# Nanobody designs against a tautomerase family protein

The target is a tautomerase family protein from Gammaproteobacteria.

Target sequence: MPLYTVSTFNPIPQDKKQIIAKGITDTHCEITGAPAQFVQVLFFHGIKINKKQIAYVTGSIRSGRDASTKNKIITGFKEVIVNAIVTKQTNDSIGPERVSVVLQDVPAKWAIEGGAIMPEPGQEAEWLEKYAN

Starting nanobody, numbered sequentially rather than by an antibody scheme: QVQLVESGGGLVQPGGSLRLSCVASGFKFSSIGSNWFRQAPGKEREFVAGVLPRSGFPYYADSVKGRFTVSRDDAKNTVYLQMNSLKPEDTGVYYCKRFNIELGETLWGQGTQVTVSS

Co-folded model of the target and the binder:
Amino acid sequence: MPLYTVSTFNPIPQDKKQIIAKGITDTHCEITGAPAQFVQVLFFHGIKINKKQIAYVTGSIRSGRDASTKNKIITGFKEVIVNAIVTKQTNDSIGPERVSVVLQDVPAKWAIEGGAIMPEPGQEAEWLEKYAN
Amino acid sequence: QVQLVESGGGLVQPGGSLRLSCVASGFKFSSIGSNWFRQAPGKEREFVAGVLPRSGFPYYADSVKGRFTVSRDDAKNTVYLQMNSLKPEDTGVYYCKRFNIELGETLWGQGTQVTVSS
């Protein structure tokens, strides 16, 4: 955790998926300080979405992050996706408003990865020593 | 005030090179990831190249791959675009775009003119 799912109608080319996954991971880790190995990014396509939208992102994140942190995550992800998908910008531009981001809090105790309950935000280093090696 | 200033544009012959700079000024930038866009007269502004903030992973429009290189100098809060093997099609105003994590907003520079002409 976190788990981020990027849903689109048309498939995203593989090179752009790589850019988006790295950009989501970088943005999350820059804002939260969390280890990059905790970030999972999935891509789905064929999803009916509103005509005005180019992508929907849903994120399950560990509880305990404040509203300011969540707003930075939301805004940063919109920028990452727009920069990767939208290659032209006009006066009637398609911008961050065409990307939807919804975050859901999940208590860390309800997230199990690799057979272990996930740590609270800020306690990842001790957890990694115990369970990842 | 947070500002982006592009420089390094100019007139160059086909096959020539230019290096553009985008300097961010102001405090509290938490990310220095940057994208370069360009706009030719009468055309839409189009993506050229970008670099991701933490990883520094570069990515390019197909039209410039192998000719342009984006890089950054974190100590100078600067992102560069090295443009080699320039073509007349590369003519336009080049803009730097950055996302300011602290403000939650996108910033654009004023642009620098690149002209590739015989």
């Amino acid at each position: 955790m976190p788990l981020y799912t990027v849903s689109t109608f048309n498939p995203i080319p593989q090179d752009k998926k790589q850019i988006i996954a790295k950009g989501i991971t970088d943005t999350h880790c820059e804002i939260t300080g969390a280890p990059a190995q905790f970030v999972q990014v999935l891509f789905f396509h064929g999803i009916k979405i509103n005509k005005k939208q180019i992508a929907y992102v849903t994120g399950s994140i560990r509880s305990g992050r404040d509203a300011s942190t969540k707003n930075k995550i939301i805004t940063g992800f919109k920028e990452v996706i727009v920069n990767a998908i939208v290659t032209k910008q006009t006066n009637d531009s398609i911008g961050p408003e065409r990307v939807s981001v919804v975050l859901q809090d999940v208590p860390a105790k309800w997230a199990i990865e690799g057979g272990a309950i996930m740590p609270e935000p800020g306690q990842e280093a001790e957890w990694l020593e115990k369970y990842a090696n | 005030q947070v500002q982006l200033v592009e420089s390094g544009g100019g007139l160059v012959q086909p096959g020539g090179s230019l290096r553009l700079s985008c300097v961010a000024s102001g405090f509290k930038f938490s990310s220095i990831g940057s994208n370069w866009f360009r706009q030719a007269p009468g055309k839409e502004r189009e993506f050229v190249a970008g670099v991701l903030p933490r990883s520094g992973f570069p990515y390019y429009a197909d039209s410039v791959k192998g000719r342009f290189t984006v890089s950054r100098d974190d100590a100078k809060n600067t992102v560069y675009l090295q443009m080699n093997s320039l073509k007349p099609e590369d003519t336009g105003v080049y803009y730097c775009k950055r996302f300011n994590i602290e403000l939650g907003e996108t910033l654009w520079g004023q642009g620098t003119q690149v002209t590739v002409s015989s």

All structures and binding outcomes here are computed predictions, not measurements.

## Design 1: I32L

With I32L in CDR1, predicted binding is about the same as for the starting design. Neither Ile32 nor Leu32 keeps a lasting contact with the target, so exchanging these similar hydrophobic side chains probably matters little. The starting design remains the current lead.

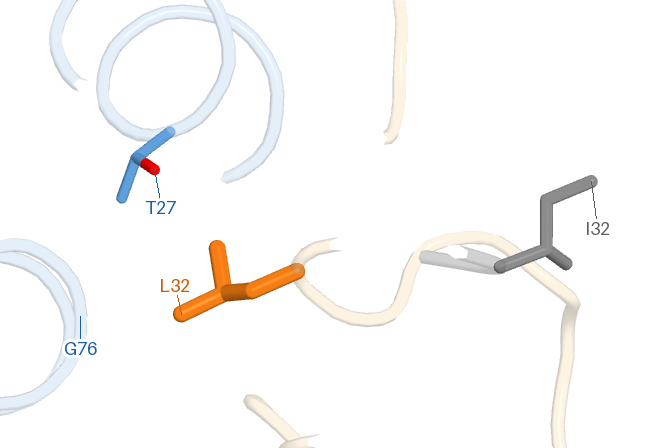
I32L near target Thr27 and Gly76, with the old side chain in gray, the new one in orange and target residues in blue. The close-ups each come from a single predicted structure, whose polar contacts are dashed; the text follows the consensus of the predictions, so the two can differ.

## Design 2: I101L and E102N

The CDR3 pair I101L and E102N is predicted to bind far worse. In the current lead, Ile101 rests against target Ile31 and Lys72, and Glu102 forms a salt bridge with that lysine. The variant cannot be placed reliably on the target. Altered side-chain shape, lost charge or both could be responsible, and the pair is dropped.

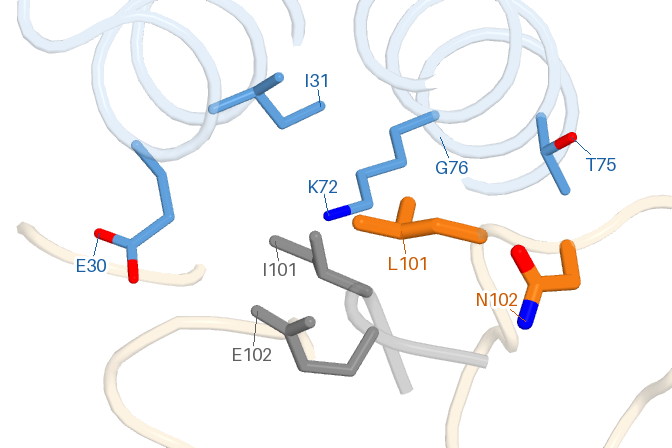
I101L and E102N overlaid on the earlier pose, with target Glu30, Ile31, Lys72, Thr75 and Gly76.

## Design 3: F57A and Y59H

Combining F57A and Y59H in CDR2 also makes predicted binding far worse. Phe57 normally lies against target Lys22, and Tyr59 against target Ile19. No dependable binding arrangement emerges with the smaller replacements. Reduced nonpolar coverage of this helix is a plausible cause, though the changes cannot be judged separately.

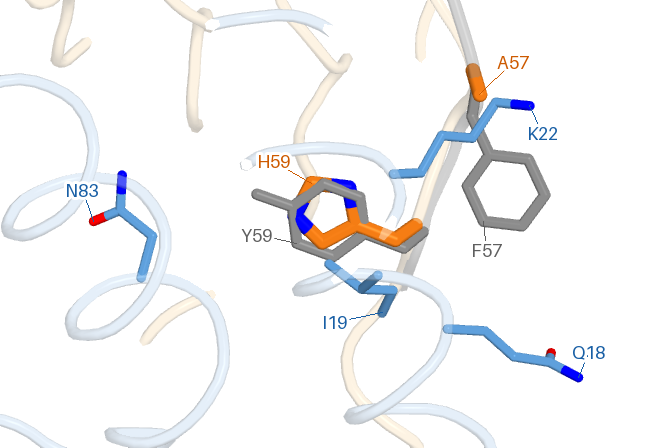
F57A and Y59H with target Gln18, Ile19, Lys22 and Asn83.

## Design 4: N35D and G104E

A design carrying N35D in CDR1 and G104E in CDR3 is predicted to bind far worse. Asn35 only grazes target Asn83, as Gly104 does target Thr75, yet the variant's position on the target becomes uncertain. Such light contacts do not explain the result, although both changes add negative charge close to the interface.

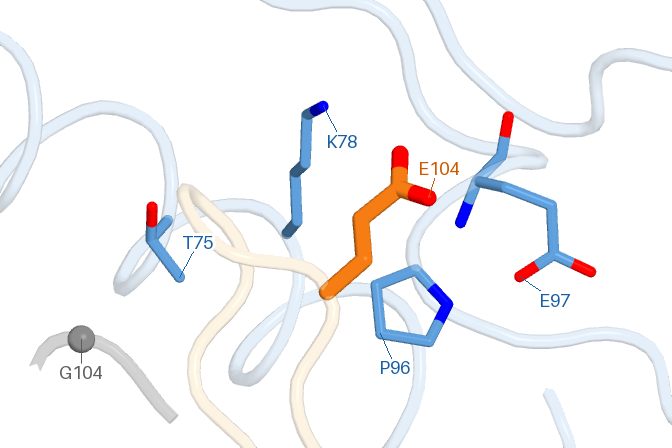
G104E overlaid on the earlier pose, with target Thr75, Lys78, Pro96 and Glu97.

## Design 5: E102N

On its own, E102N is predicted to bind far worse than the current lead. The salt bridge to target Lys72 disappears, and Asn102 finds no consistent partner. The nanobody shifts, bringing its framework Asp62 near the like-charged target Asp15. The salt bridge appears to help hold this lead in place, and its loss could suffice to explain design 2.

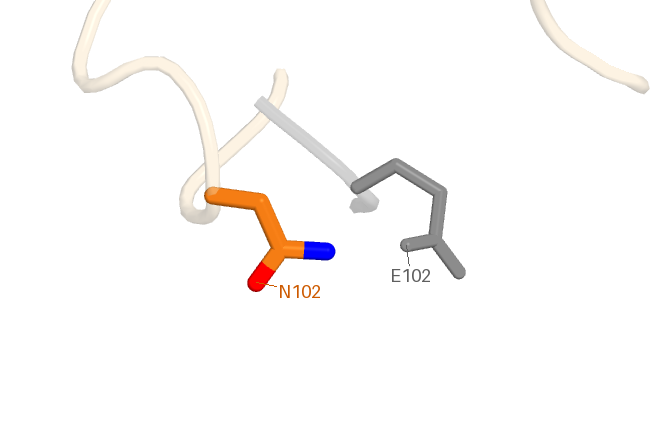
E102N with the old binder overlaid on the new pose and no target residue close enough to draw.

## Design 6: G104E

Predicted binding is far worse with G104E alone. Gly104 merely brushes target Thr75, but with glutamate the complex cannot be modelled with confidence. The loop may need glycine's flexibility, or lack room for a large, charged side chain. This change could account for design 4, leaving the effect of N35D unknown.

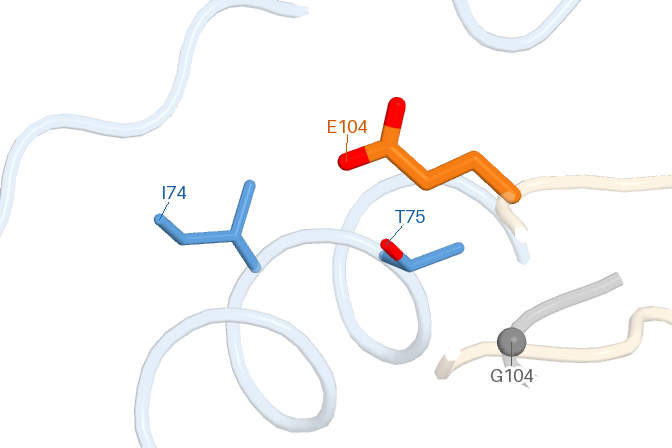
G104E overlaid on the earlier pose, with target Ile74 and Thr75.

## Design 7: L52Y and F57E

Together, the CDR2 changes L52Y and F57E are predicted to bind far worse. Leu52 covers target Lys22 and Gly23, and Phe57 also leans on Lys22. The variant yields no trustworthy pose. Glutamate might seem a natural partner for lysine, but it gives up a ring that can cover the lysine's hydrocarbon stem. Neither change can be blamed individually.

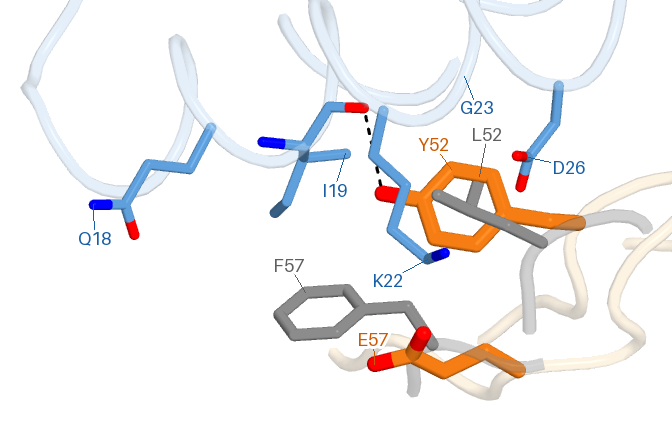
L52Y and F57E with target Gln18, Ile19, Lys22, Gly23 and Asp26.

## Design 8: S31N

S31N leaves predicted binding essentially unchanged. Neither serine nor asparagine at this CDR1 position engages the target consistently, which fits a tolerant site at the margin of the interface. The change is not kept.

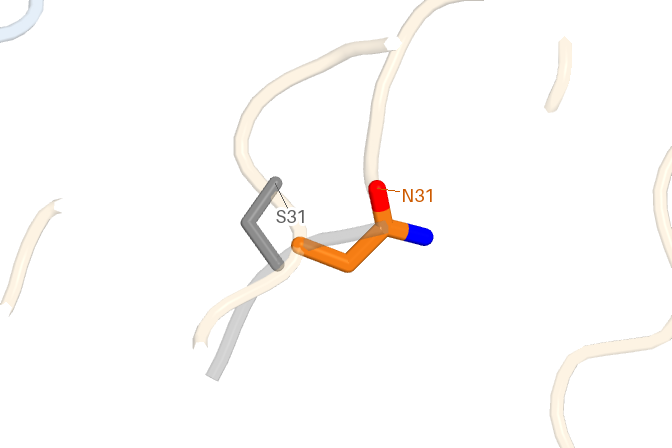
S31N, with no target residue close enough to draw.

## Design 9: S31P and F57M

The pair S31P and F57M is predicted to bind about as well as the current lead. Pro31 gains a contact with target Glu30, while Met57 lies against target Ile19 in place of the Phe57 contact with target Lys22. A sizeable nonpolar residue may be adequate at 57, though the two changes could offset each other. Neither is carried forward.

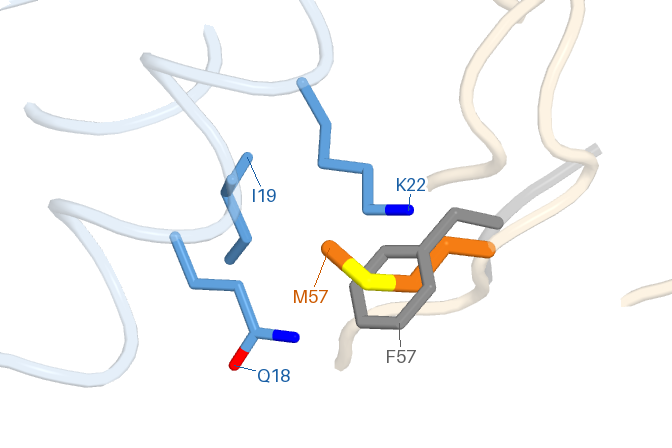
F57M with target Gln18, Ile19 and Lys22.

## Design 10: F99I

With F99I in CDR3, the nanobody is predicted to bind worse. Phe99 lies across target Thr75, Gly76 and Glu79, whereas Ile99 meets target Val82 and Pro96 in a different binding arrangement. A flat ring probably fits the shallow helix surface around the glycine better than a branched side chain does.

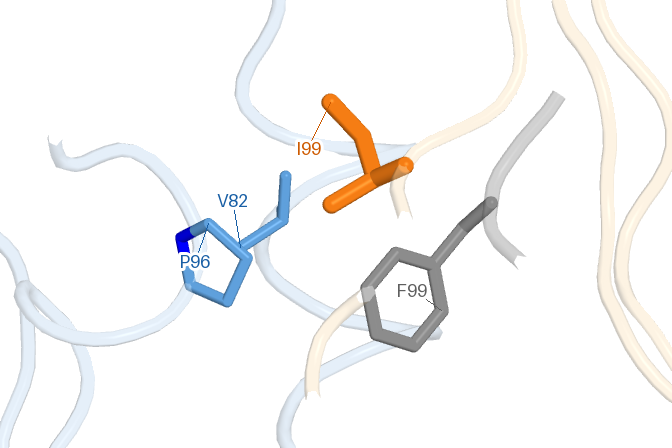
F99I with the old binder overlaid on the new pose, beside target Val82 and Pro96.

## Design 11: S31T and R54S

S31T combined with R54S is predicted to bind worse. Arg54 in CDR2 extends along target Asp26, Cys29 and Glu30, but Ser54 reaches only Glu30, which Thr31 also touches lightly. Given the apparent tolerance at 31, losing a long, positive side chain over an acidic patch is the likelier cause, though it is not tested alone.

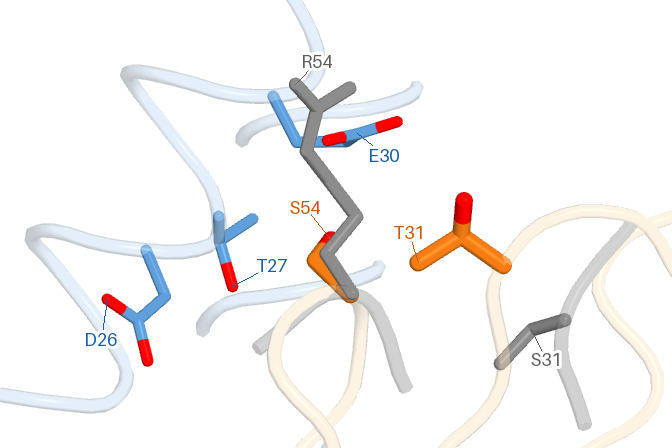
S31T and R54S with the old binder overlaid on the new pose, beside target Asp26, Thr27 and Glu30.

## Design 12: Y59E

Predicted binding is worse with Y59E. Glu59 retains the contact with target Ile19 and adds a salt bridge to target Lys16. Elsewhere, nanobody Ile32 and Trp108 gain contacts with target Val80 and Gln89, respectively. These gains do not explain the decline; the aromatic ring may simply suit Ile19 better than a carboxylate does. The starting design is still the current lead.

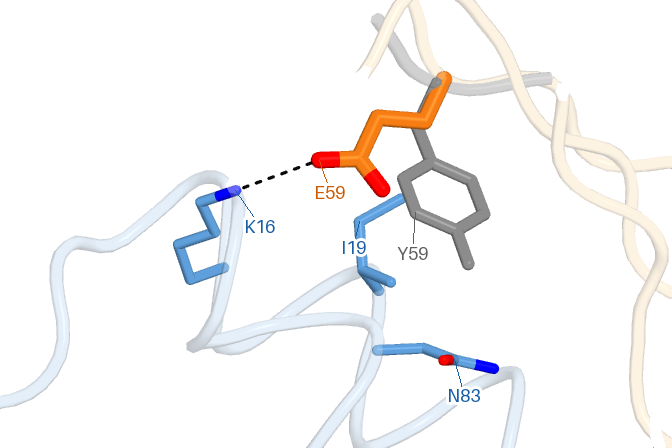
Y59E with target Lys16, Ile19 and Asn83.

## Design 13: L52Y and E102N

Pairing L52Y with E102N gives a design that is predicted to bind better, and it becomes the current lead. Tyr52 keeps leucine's contacts with target Lys22 and Gly23, extends to Ile19 and Asp26, and hydrogen-bonds to the Ile19 backbone. Asn102 replaces the salt bridge to target Lys72 with a hydrogen bond. Nanobody Ile32 gains contacts with target Glu79 and Val80, and Arg54 adds a backbone hydrogen bond to target Asp26.

Only Tyr52 distinguishes this design from design 5, suggesting that it steadies the complex enough for asparagine to serve at 102. Whether E102N itself helps is unknown. In hindsight, F57E is the stronger suspect in design 7.

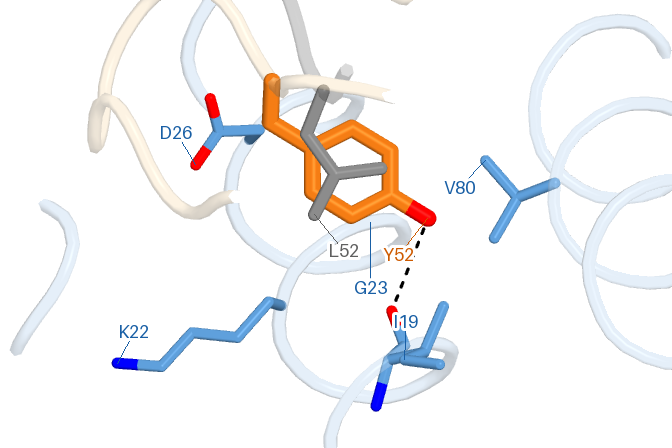
L52Y with target Ile19, Lys22, Gly23, Asp26 and Val80.

## Design 14: F99A

Introduced into the new lead, F99A is predicted to bind far worse. Phe99 sits against target Thr75 and Glu79, and with alanine no reliable complex is obtained. Together with F99I, this suggests that the site needs the ring's broad surface, beyond mere hydrophobicity. Phe99 stays.

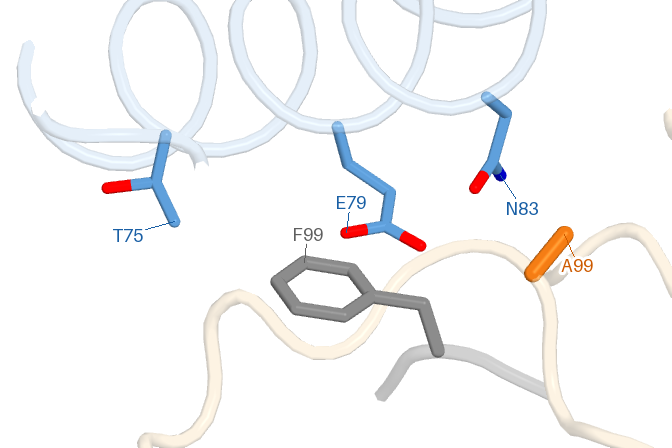
F99A overlaid on the earlier pose, with target Thr75, Glu79 and Asn83.

## Design 15: K28T

K28T makes no appreciable difference to predicted binding. Neither residue at this CDR1 position maintains contact with the target, so the positive charge seems dispensable. The current lead keeps Lys28.

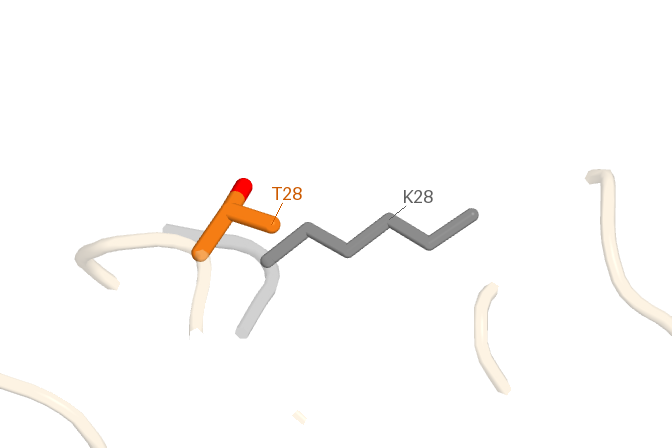
K28T, with no target residue close enough to draw.

## Design 16: Y52N

The Y52N variant is predicted to bind far worse. Tyr52 spans the target helix from Ile19 to Asp26 and bonds to its backbone; with asparagine, the binding mode is left unresolved. Asparagine can form hydrogen bonds but probably lacks the reach and nonpolar surface required. Tyr52 is retained.

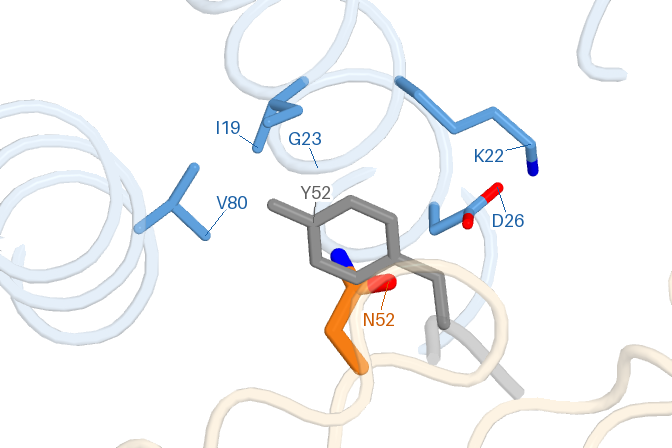
Y52N with target Ile19, Lys22, Gly23, Asp26 and Val80.

## Design 17: P53Y

With P53Y in CDR2, the design is predicted to bind better and becomes the current lead. Tyr53, like Pro53, only skims target Asp26, so direct contact does not explain the gain. Nanobody Asn35 acquires a hydrogen bond to target Asn83, while Ser30 loses one to target Glu30 and Ile32 leaves target Glu79 and Val80. Replacing the rigid proline may let the loop settle differently.

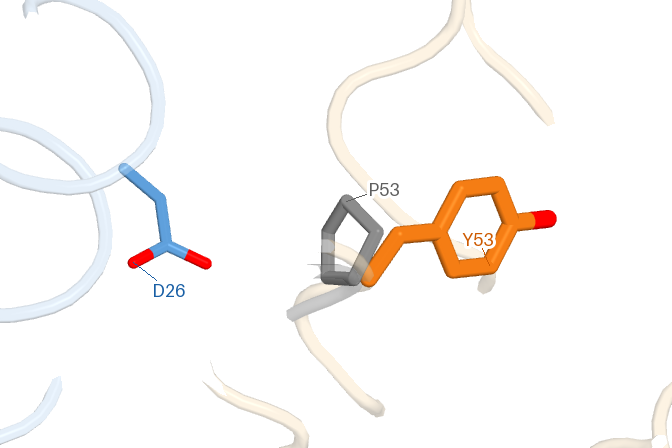
P53Y with target Asp26.

## The final design

The best design overall carries L52Y, P53Y and E102N. It is predicted to bind far better than the starting nanobody, with a confidently modelled interface.

Final sequence: QVQLVESGGGLVQPGGSLRLSCVASGFKFSSIGSNWFRQAPGKEREFVAGVYYRSGFPYYADSVKGRFTVSRDDAKNTVYLQMNSLKPEDTGVYYCKRFNINLGETLWGQGTQVTVSS

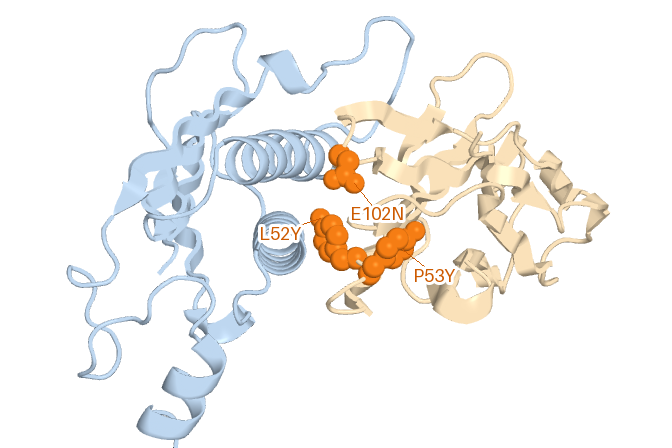
The final complex, with the target in pale blue, the binder in pale orange and side chains that differ from the start as orange spheres.

## What this target wants from a binder

The predictions favor broad side chains laid against the target's helices. Nanobody Tyr52 covers target Ile19, Lys22, Gly23 and Asp26, while Phe99 covers target Thr75 and Glu79. Around target Ile19, they favor Tyr59 and a large nonpolar residue at 57. Tyrosine is preferred to proline at 53, probably for an indirect reason.

Polar contacts surround these patches. The favored design pairs nanobody Arg54 with target Glu30, Ser55 with target Asp26, and Lys97 with target Glu79 and Asn83. Position 102 appears to need a partner for target Lys72: glutamate, or asparagine when Tyr52 is present. Framework Arg45 and Phe47 form backbone hydrogen bonds with target loop residues Gln89 and Thr87, respectively, although no design tests their importance.

Positions 28, 31 and 32 appear tolerant of the replacements tried. The predictions disfavor Asn at 52, Ile or Ala at 99, and Glu at 59 or 104. On less direct evidence, they also argue against Ser at 54 and Ala or Glu at 57. A new salt bridge need not repay a lost ring, and a change that is predicted to weaken binding alone may be acceptable in combination.